The surface covered by this nanobody was mostly helical. One stretch offered leucine and tyrosine side chains among charged and polar neighbours, while another carried a cluster of glutamates and a valine before running into a loop. The patch belongs to a DUF1987 domain-containing protein from a Bacteroidales bacterium.

The target sequence: MKDLRIEGTKYTPEIIFDCTNKHFSISGNSRPENADAFFKEVFNWFEINGEEVMKLDAVGLIIDLEYFNSSSSKQILNILYKLEYLNPNNTVIKWYYDDEDEEILDAGKEFEEVTSLSFEFHKKR

The starting nanobody: QVQLVESGGGLVQAGGSLRLSCAASGFTFPIIATRWYRQAPGKEREWVAAIRHSDGKTYYADSVKGRFTISRDNAKNTVYLQMNSLKPEDTAVYYCNVKEKDSSGNATHYWGQGTQVTVSA

The predicted pose of the binder on its target:
């Protein structure tokens, strides 16, 4: 079993998926030049580690993004549906938003409405 | 009494089309989203498409994007899945799922019985 660790940049998020320490996060900013290419590593990780994720008694995915564009939004939703497939009953999406950024909060509410996952909304400021 | 009735499944050759229907009745609170899922033999149920009822926005799994269209008829309280350019890998039982949200914000999910779609080579 291998964790996923992608360092964040000005344009791409930090991603940590660590089953051993039960730490799952996507944070920073997401406006990659090619969202499909950037997120492919994430979906490859799910292909390799999906059975381990299925067996977890808790998955808390932290989404803590200051900004993401529409192509990233699609990829985030695809990640949410992947978790719904792998571990629907033990997954909680921990969606962080700045009080001043209504668009981030609205996106989280949209994803809550269209998925069957449990969400927690955490105000930062 | 809440009821969800799927229909429109069947046997079709690759490249063909089918239209699935999910007719909903008996709900006390607003339906906020309708989703289609499918389950192939020996596999887990997987998400296919969704429609948000407030504004009609649609969402698709990558495997069906461009081939399937979800739509809603408010007058009939029915959601459709138009499936074009069908492939053998689309063979599955298709389920509709309806998300109801009460005035306290609690969500309840309802599942239909499923309708079989079989796509032959």
């Amino acid at each position: 079993m291998k964790d996923l660790r992608i360092e964040g940049t000005k344009y791409t998020p930090e991603i940590i998926f660590d089953c051993t320490n039960k730490h799952f996060s996507i944070s920073g900013n997401s406006r990659p030049e090619n969202a499909d290419a950037f997120f492919k590593e994430v979906f490859n990780w799910f292909e390799i580690n999906g059975e381990e994720v299925m067996k977890l008694d808790a998955v808390g995915l932290i989404i803590d993004l200051e900004y993401f564009n529409s192509s990233s939004s699609k990829q985030i939703l695809n990640i949410l549906y992947k978790l719904e497939y792998l571990n629907p009953n033990n997954t909680v999406i921990k969606w962080y938003y700045d009080d001043e950024d209504e668009e981030i909060l609205d996106a989280g509410k949209e994803f809550e409405e269209v998925t069957s996952l449990s969400f927690e909304f955490h105000k930062k400021r | 009494q809440v009821q969800l009735v799927e229909s429109g499944g069947g046997l079709v050759q690759a490249g063909g089309s089918l239209r699935l229907s999910c007719a909903a009745s008996g709900f006390t609170f607003p339906i906020i989203a309708t989703r289609w899922y499918r389950q192939a033999p020996g596999k887990e149920r997987e998400w296919v498409a969704a429609i948000r009822h407030s504004d009609g926005k649609t969402y698709y799994a990558d495997s069906v994007k461009g081939r399937f269209t979800i739509s809603r008829d408010n007058a009939k309280n029915t959601v459709y899945l138009q499936m074009n350019s069908l492939k053998p890998e689309d063979t599955a039982v298709y389920y509709c799922n309806v998300k109801e949200k009460d005035s306290s914000g609690n969500a309840t999910h309802y599942w239909g019985q499923g309708t079989q779609v079989t796509v032959s080579a």

Every structure and every effect on binding described here was computed rather than measured. Residues are numbered sequentially along each chain, without an antibody numbering scheme.

At the start, the binder's framework lay against target Tyr81, Glu84 and Tyr85, while its binding loops, the CDRs, covered target Glu110 through Ser116. A script chose the changes and applied them to the best design so far, which we will call the baseline.

## Design 1: Positions 32, 35 and 52

Ile32Lys/Arg35Leu/Arg52His gave a poorer predicted binder than the starting nanobody. In CDR1, Ile32 had rested against target Glu113, and Arg35 had hydrogen-bonded to the backbone of target Val114 and Thr115. In CDR2, Arg52 had formed a salt bridge with Glu113. The variant could not be placed reliably, so its contacts were unknown. Leucine's side chain cannot donate hydrogen bonds, and histidine is short and usually neutral, so either arginine's loss may have mattered.

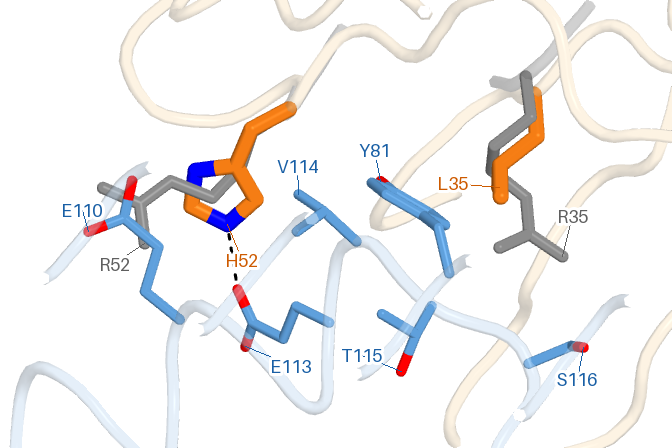
Arg35Leu and Arg52His near target Glu110, Glu113, Val114 and Thr115, with old side chains gray, new ones orange and target residues blue. In every panel, a dashed line is a polar contact in that particular model; a bond that most other predictions lack is treated as absent in the text.

## Design 2: Positions 32, 33 and 104

Ile32Thr/Ala33Ser/Ser104Gly was predicted to impair binding greatly. Beside Ile32, binder Ala33 had only grazed target Glu113, and Ser104 in CDR3 had made no lasting contact. The changes made CDR1 more polar and potentially loosened CDR3, but no trustworthy pose emerged, and such modest contacts did not explain so large a loss.

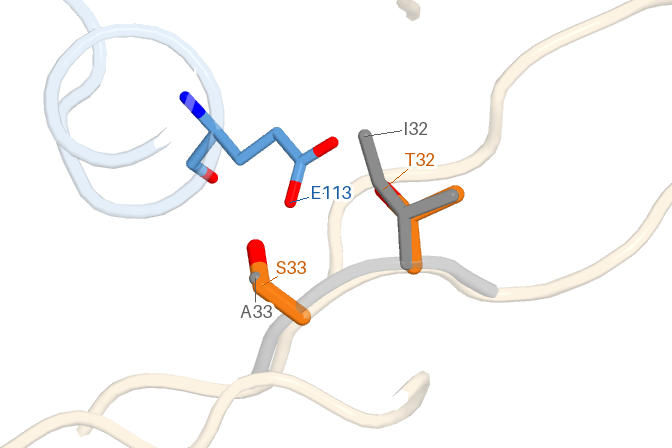
Ile32Thr and Ala33Ser beside target Glu113, with the variant laid onto the baseline pose.

## Design 3: Position 109

With His109Tyr, the modelled interface improved. This CDR3 residue lay against Ser116 in the target's loop both before and after the change. Tyrosine's larger ring may have covered that small residue more fully, although it gained no new partner. The change was carried forward into the baseline.

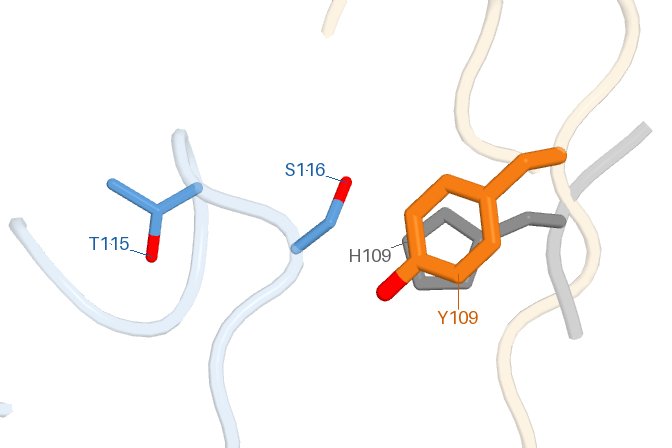
His109Tyr next to target Thr115 and Ser116.

## Design 4: Position 59

Tyr59Phe was far inferior to the new baseline by the score. In CDR2, Tyr59 had nestled against target Leu77, Glu110 and Val114 while hydrogen-bonding to Glu110. Phenylalanine keeps the ring and lacks only the hydroxyl, yet the binder no longer had a dependable placement. We can infer that the hydroxyl mattered in CDR2 as it then stood.

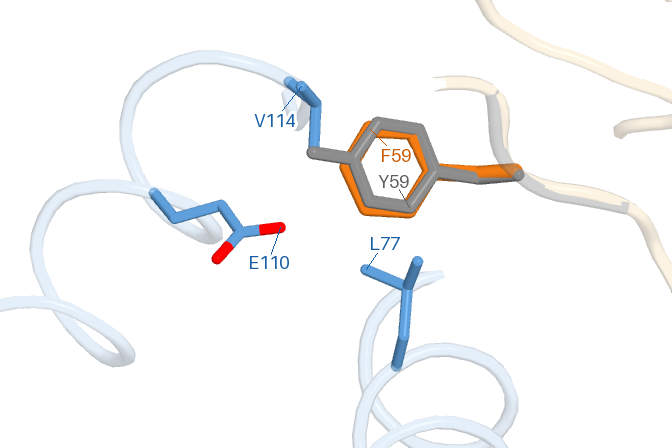
Tyr59Phe superimposed on the baseline pose, with target Leu77, Glu110 and Val114.

## Design 5: Positions 29, 59 and 106

Phe29Tyr/Tyr59Phe/Asn106Arg produced a much poorer predicted binder. Neither Phe29 in CDR1 nor Asn106 in CDR3 had touched the target consistently, and the variant's pose was uncertain. Removing the hydroxyl at binder position 59 had been costly alone, and the accompanying changes did not rescue it.

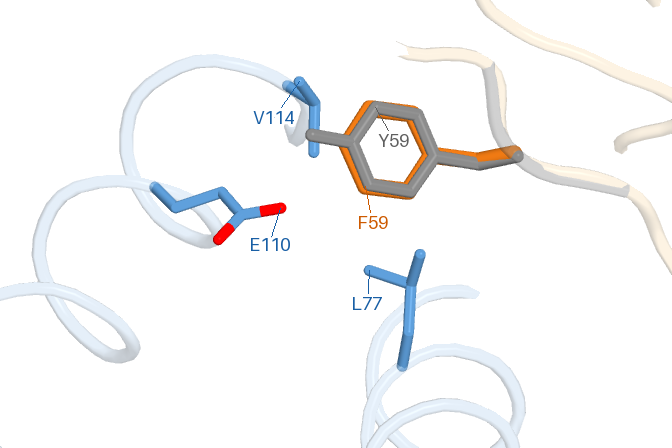
Tyr59Phe among target Leu77, Glu110 and Val114, with this variant overlaid on the baseline pose.

## Design 6: Position 57

The modelled interface deteriorated sharply with Lys57Ile. This CDR2 lysine had lain along target Glu110 and formed a salt bridge with it. Isoleucine offers no charge to a carboxylate, and no convincing complex was found. In this version of the loop, the charge pairing apparently helped hold the binder in place.

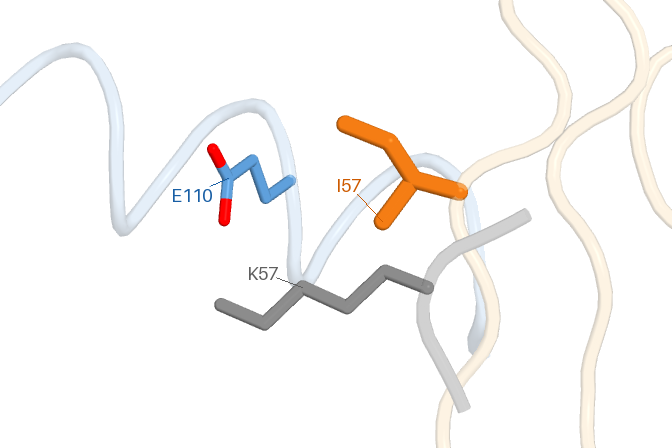
Lys57Ile beside target Glu110.

## Design 7: Positions 52, 54 and 57

Arg52Asn/Ser54Gln/Lys57Ile was about level by the score, so the baseline stayed. Binder Arg52 had spread across target Glu110, Glu113 and Val114, pairing its charge with Glu113. Asn52 instead hydrogen-bonded to both glutamates and still leaned on Glu110 and Val114. Binder Gln54 just reached Glu113, Ile57 only brushed Glu110, and binder Asp55 came close to Glu110, a potentially repulsive pairing.

Notice that Lys57Ile, so damaging alone, was tolerated here. Perhaps Asn52 took over as a polar partner for Glu110, though its effect was not separated from that of Gln54.

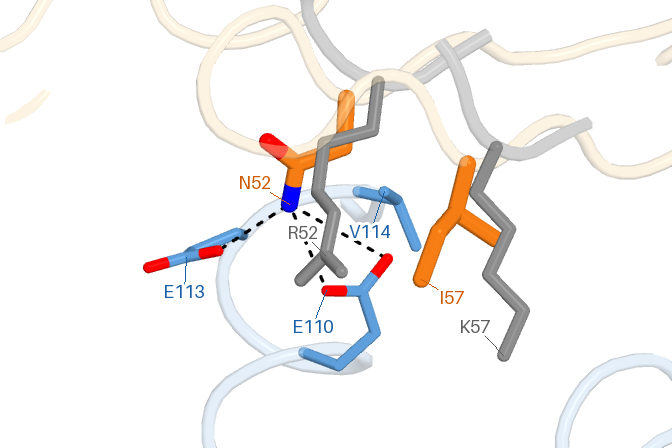
Arg52Asn and Lys57Ile with target Glu110, Glu113 and Val114.

## Design 8: Positions 52, 59 and 109

Arg52Phe/Tyr59Phe/Tyr109Ser was predicted to impair binding severely. It removed the binder's Arg52 salt bridge to target Glu113, its Tyr59 hydrogen bond to Glu110, and the ring that had covered Ser116. New contacts could not be assigned, but placing nonpolar rings by the glutamates without supplying other polar partners was plausibly unfavourable.

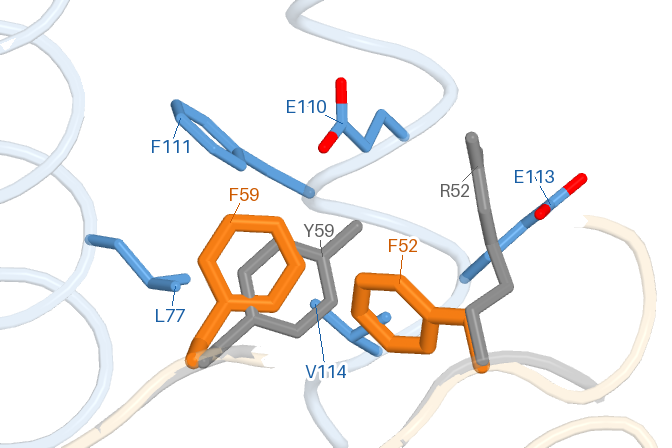
Arg52Phe and Tyr59Phe laid onto the baseline pose near target Leu77, Glu110, Glu113 and Val114.

## Design 9: Positions 59, 99 and 109

By the score, Tyr59Asn/Lys99Arg/Tyr109Trp was greatly inferior. Binder Lys99 in CDR3 had hydrogen-bonded to the backbone of target Glu112, Glu113 and Thr115, around the end of a helix, where a positive charge is often welcome. Arginine kept that charge in a different shape, tryptophan enlarged the ring that had met target Ser116, and asparagine removed the ring beside Leu77 and Val114. With no reliable pose, these effects could not be untangled.

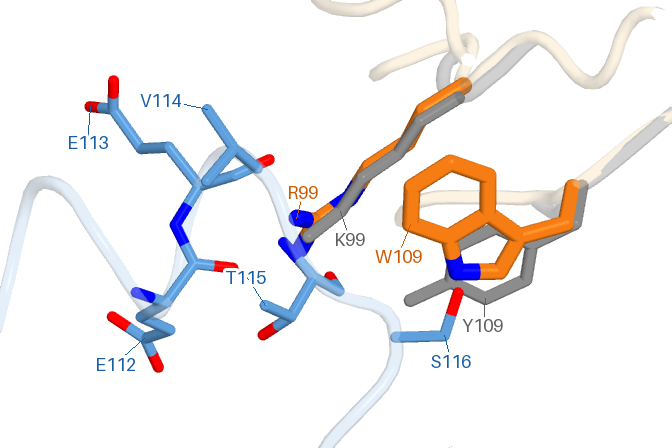
Lys99Arg and Tyr109Trp overlaid on the baseline pose along target Glu112 through Ser116.

## Design 10: Positions 32, 35 and 52

Ile32Gln/Arg35His/Arg52Val made a far poorer predicted binder. Binder Ile32 had only skimmed target Glu113 in this baseline, whereas Arg35 had hydrogen-bonded to target Ser116 and the Val114 backbone. Histidine probably lacked the reach for those bonds, and valine could offer the glutamates nothing polar in place of Arg52. The model did not settle on an arrangement that could confirm either idea.

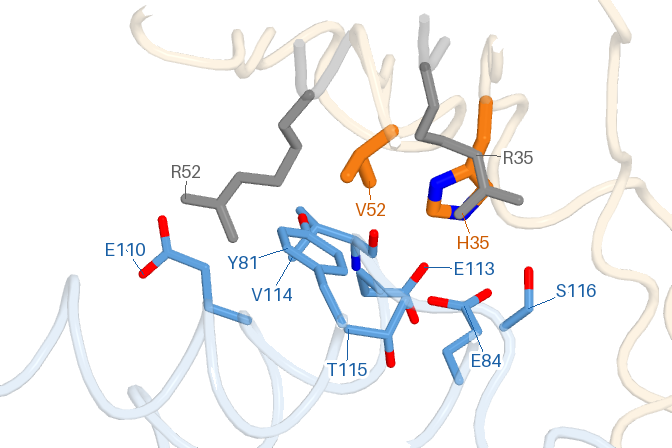
Arg35His and Arg52Val near target Glu84, Glu110, Glu113, Val114 and Ser116.

## Design 11: Positions 35, 59 and 109

With Arg35His/Tyr59Phe/Tyr109Asp, the modelled interface deteriorated badly. The binder gave up the hydrogen-bonding groups of Arg35 and Tyr59, and exchanged the ring against target Ser116 for a negative charge near an already acidic surface. Any of these could have contributed, and where the variant would sit remained unclear.

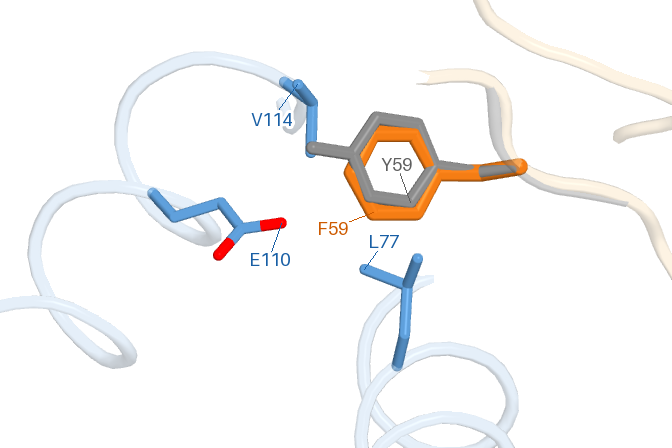
Tyr59Phe near target Leu77, Glu110 and Val114, shown by fitting the variant onto the baseline pose.

## Design 12: Positions 32, 52 and 53

Ile32Thr/Arg52Asn/His53Leu was predicted to improve binding. Binder Thr32 hydrogen-bonded to target Glu113, which isoleucine had hardly reached. Asn52 traded the arginine's broad contact and salt bridge for a hydrogen bond to target Glu110. Position 53 had no persistent contact in either form.

The charges around them also rearranged. Binder Arg35 gained a salt bridge with target Glu84, and binder Lys101 gained one with Glu113. Meanwhile, binder Lys57 lost its bridge to Glu110, and binder Asp55 approached that glutamate. Small polar side chains may have let the loops settle more favourably, but no single change could take the credit. All three entered the baseline.

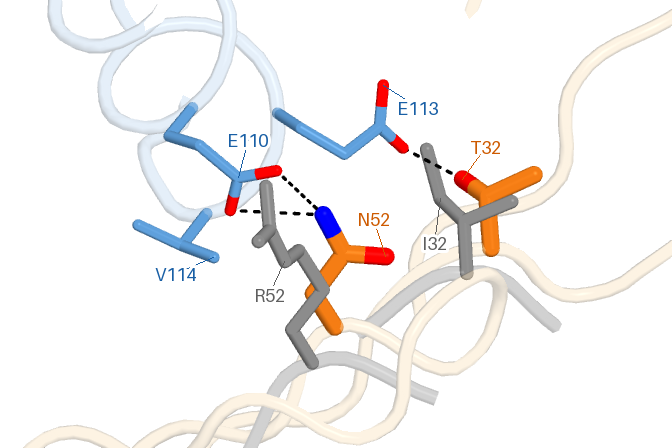
Ile32Thr and Arg52Asn with target Glu110, Glu113 and Val114.

## Design 13: Positions 35, 59 and 109

Against that baseline, Arg35Asn/Tyr59Arg/Tyr109Trp was a much poorer predicted binder. Binder Arg35 had linked target Glu84 with Val114 and Ser116, a span that a short, neutral asparagine was unlikely to cover. Arg59 introduced a charge where a ring had met target Leu77 and Val114, and Trp109 added bulk. The pose was too doubtful to show what any replacement did.

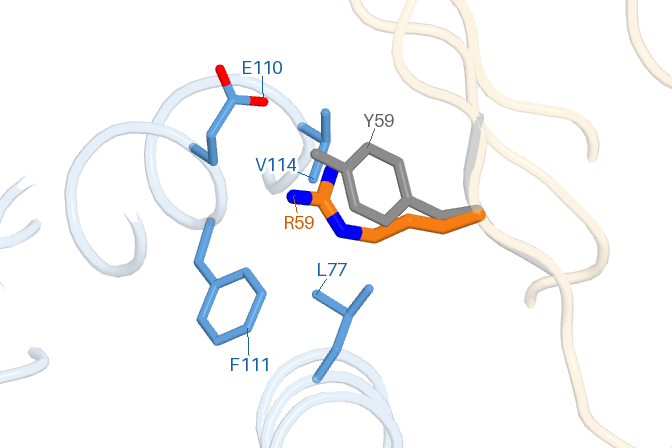
Tyr59Arg superimposed on the baseline pose, with target Leu77, Glu110, Phe111 and Val114.

## Design 14: Positions 54, 57 and 59

Ser54Gln/Lys57Ile/Tyr59Phe was far superior by the score. Binder Phe59 lost the hydrogen bond to target Glu110 but sat against Leu77, Glu110 and Val114. Ile57 pressed on Glu110, which the lysine had by then scarcely touched, and Gln54 made glancing contact with target Glu113.

Why were two previously damaging changes acceptable here? A likely explanation is that binder Asn52 already gave Glu110 a hydrogen bond, and Lys57 no longer had a salt bridge to lose. Nonpolar side chains could then cover the glutamate's carbon chain and its hydrophobic neighbours at little cost. The gain belonged to the set, which was carried forward whole.

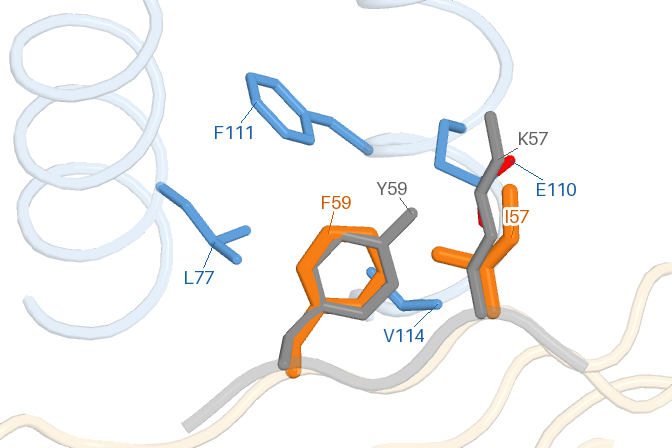
Lys57Ile and Tyr59Phe with target Leu77, Glu110, Phe111 and Val114.

## Design 15: Position 35

Arg35Trp was predicted to impair binding greatly. The tryptophan lay against target Tyr81, Glu84, Val114, Thr115 and Ser116, and hydrogen-bonded to Glu84. However, arginine's salt bridge to Glu84 and its bond to the Val114 backbone were gone. Elsewhere, binder Asp62 gained a hydrogen bond to target Gln75, while binder Lys99 rested on Glu113 but lost its salt bridge there. This isolated change suggested that broad contact could not replace arginine's charge and hydrogen-bonding reach.

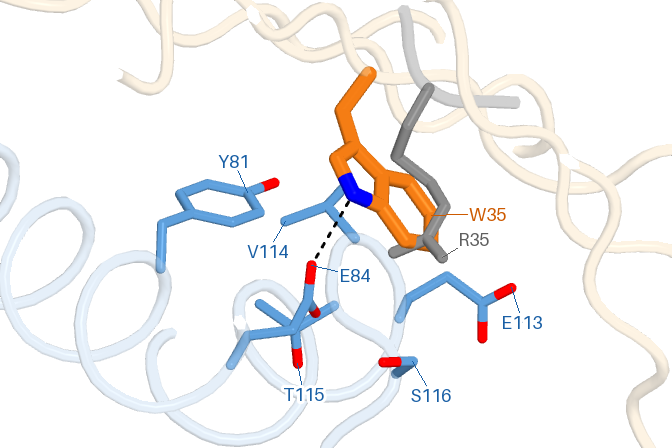
Arg35Trp among target Tyr81, Glu84, Val114, Thr115 and Ser116.

## Design 16: Positions 33, 35 and 99

The modelled interface deteriorated steeply with Ala33Glu/Arg35Leu/Lys99Arg. Binder Ala33 had lightly touched target Glu113 and Val114, so a glutamate there risked crowding and repulsion. Leucine removed the polar links of Arg35, and Arg99 may have disturbed the lysine's backbone bonds and its salt bridge to Glu113. No credible pose was available to test these readings.

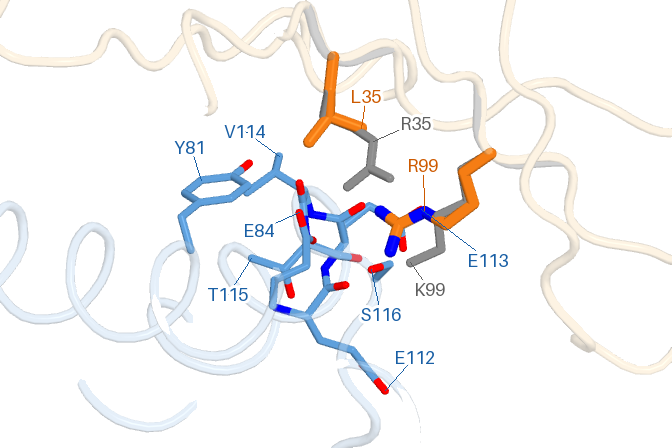
Arg35Leu and Lys99Arg laid onto the baseline pose near target Glu84 and Glu112 through Ser116.

## The overall best

Design 14 finished as the best, a far better predicted binder than the start, with a confidently modelled interface. It carried Ile32Thr/Arg52Asn/His53Leu/Ser54Gln/Lys57Ile/Tyr59Phe/His109Tyr.

Its sequence: QVQLVESGGGLVQAGGSLRLSCAASGFTFPITATRWYRQAPGKEREWVAAINLQDGITFYADSVKGRFTISRDNAKNTVYLQMNSLKPEDTAVYYCNVKEKDSSGNATYYWGQGTQVTVSA

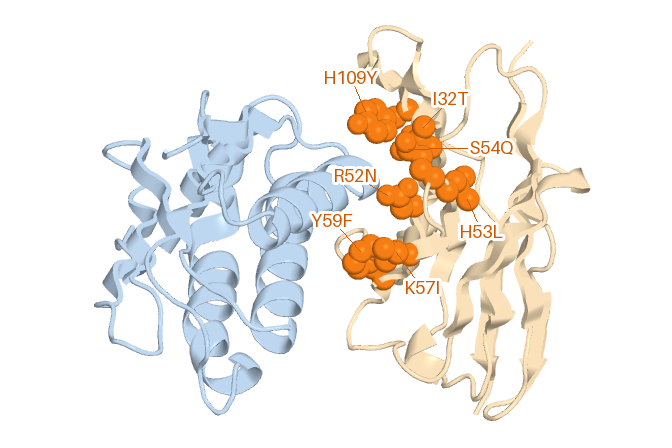
The whole final complex, with the target pale blue, the binder pale orange and side chains that differ from the start as orange spheres.

## What this target wants

The predictions favoured long, positive side chains facing the target's acids and exposed backbone. Binder Arg35 joined target Glu84 to the Val114 backbone, while binder Lys99 and Lys101 paired with Glu113. They also favoured a combination with small polar residues at binder positions 32 and 52, hydrogen-bonding to target Glu113 and Glu110 respectively.

Aromatic rings supplied much of the cover, with binder Phe59 on target Leu77 and Val114, and binder Tyr109 on Ser116. In the framework, which was never varied, Tyr37 bonded to target Glu84, Trp47 lay on Tyr81, and Glu44 paired with Lys82.

The predictions argued against replacing Arg35 and, less directly because other changes came along, against enlarging Ala33 or losing the rings at 59 and 109. They also discouraged stripping polar partners from target Glu110 without a substitute: nonpolar Ile57 and Phe59 were tolerated only in designs that also had Asn52 and Gln54.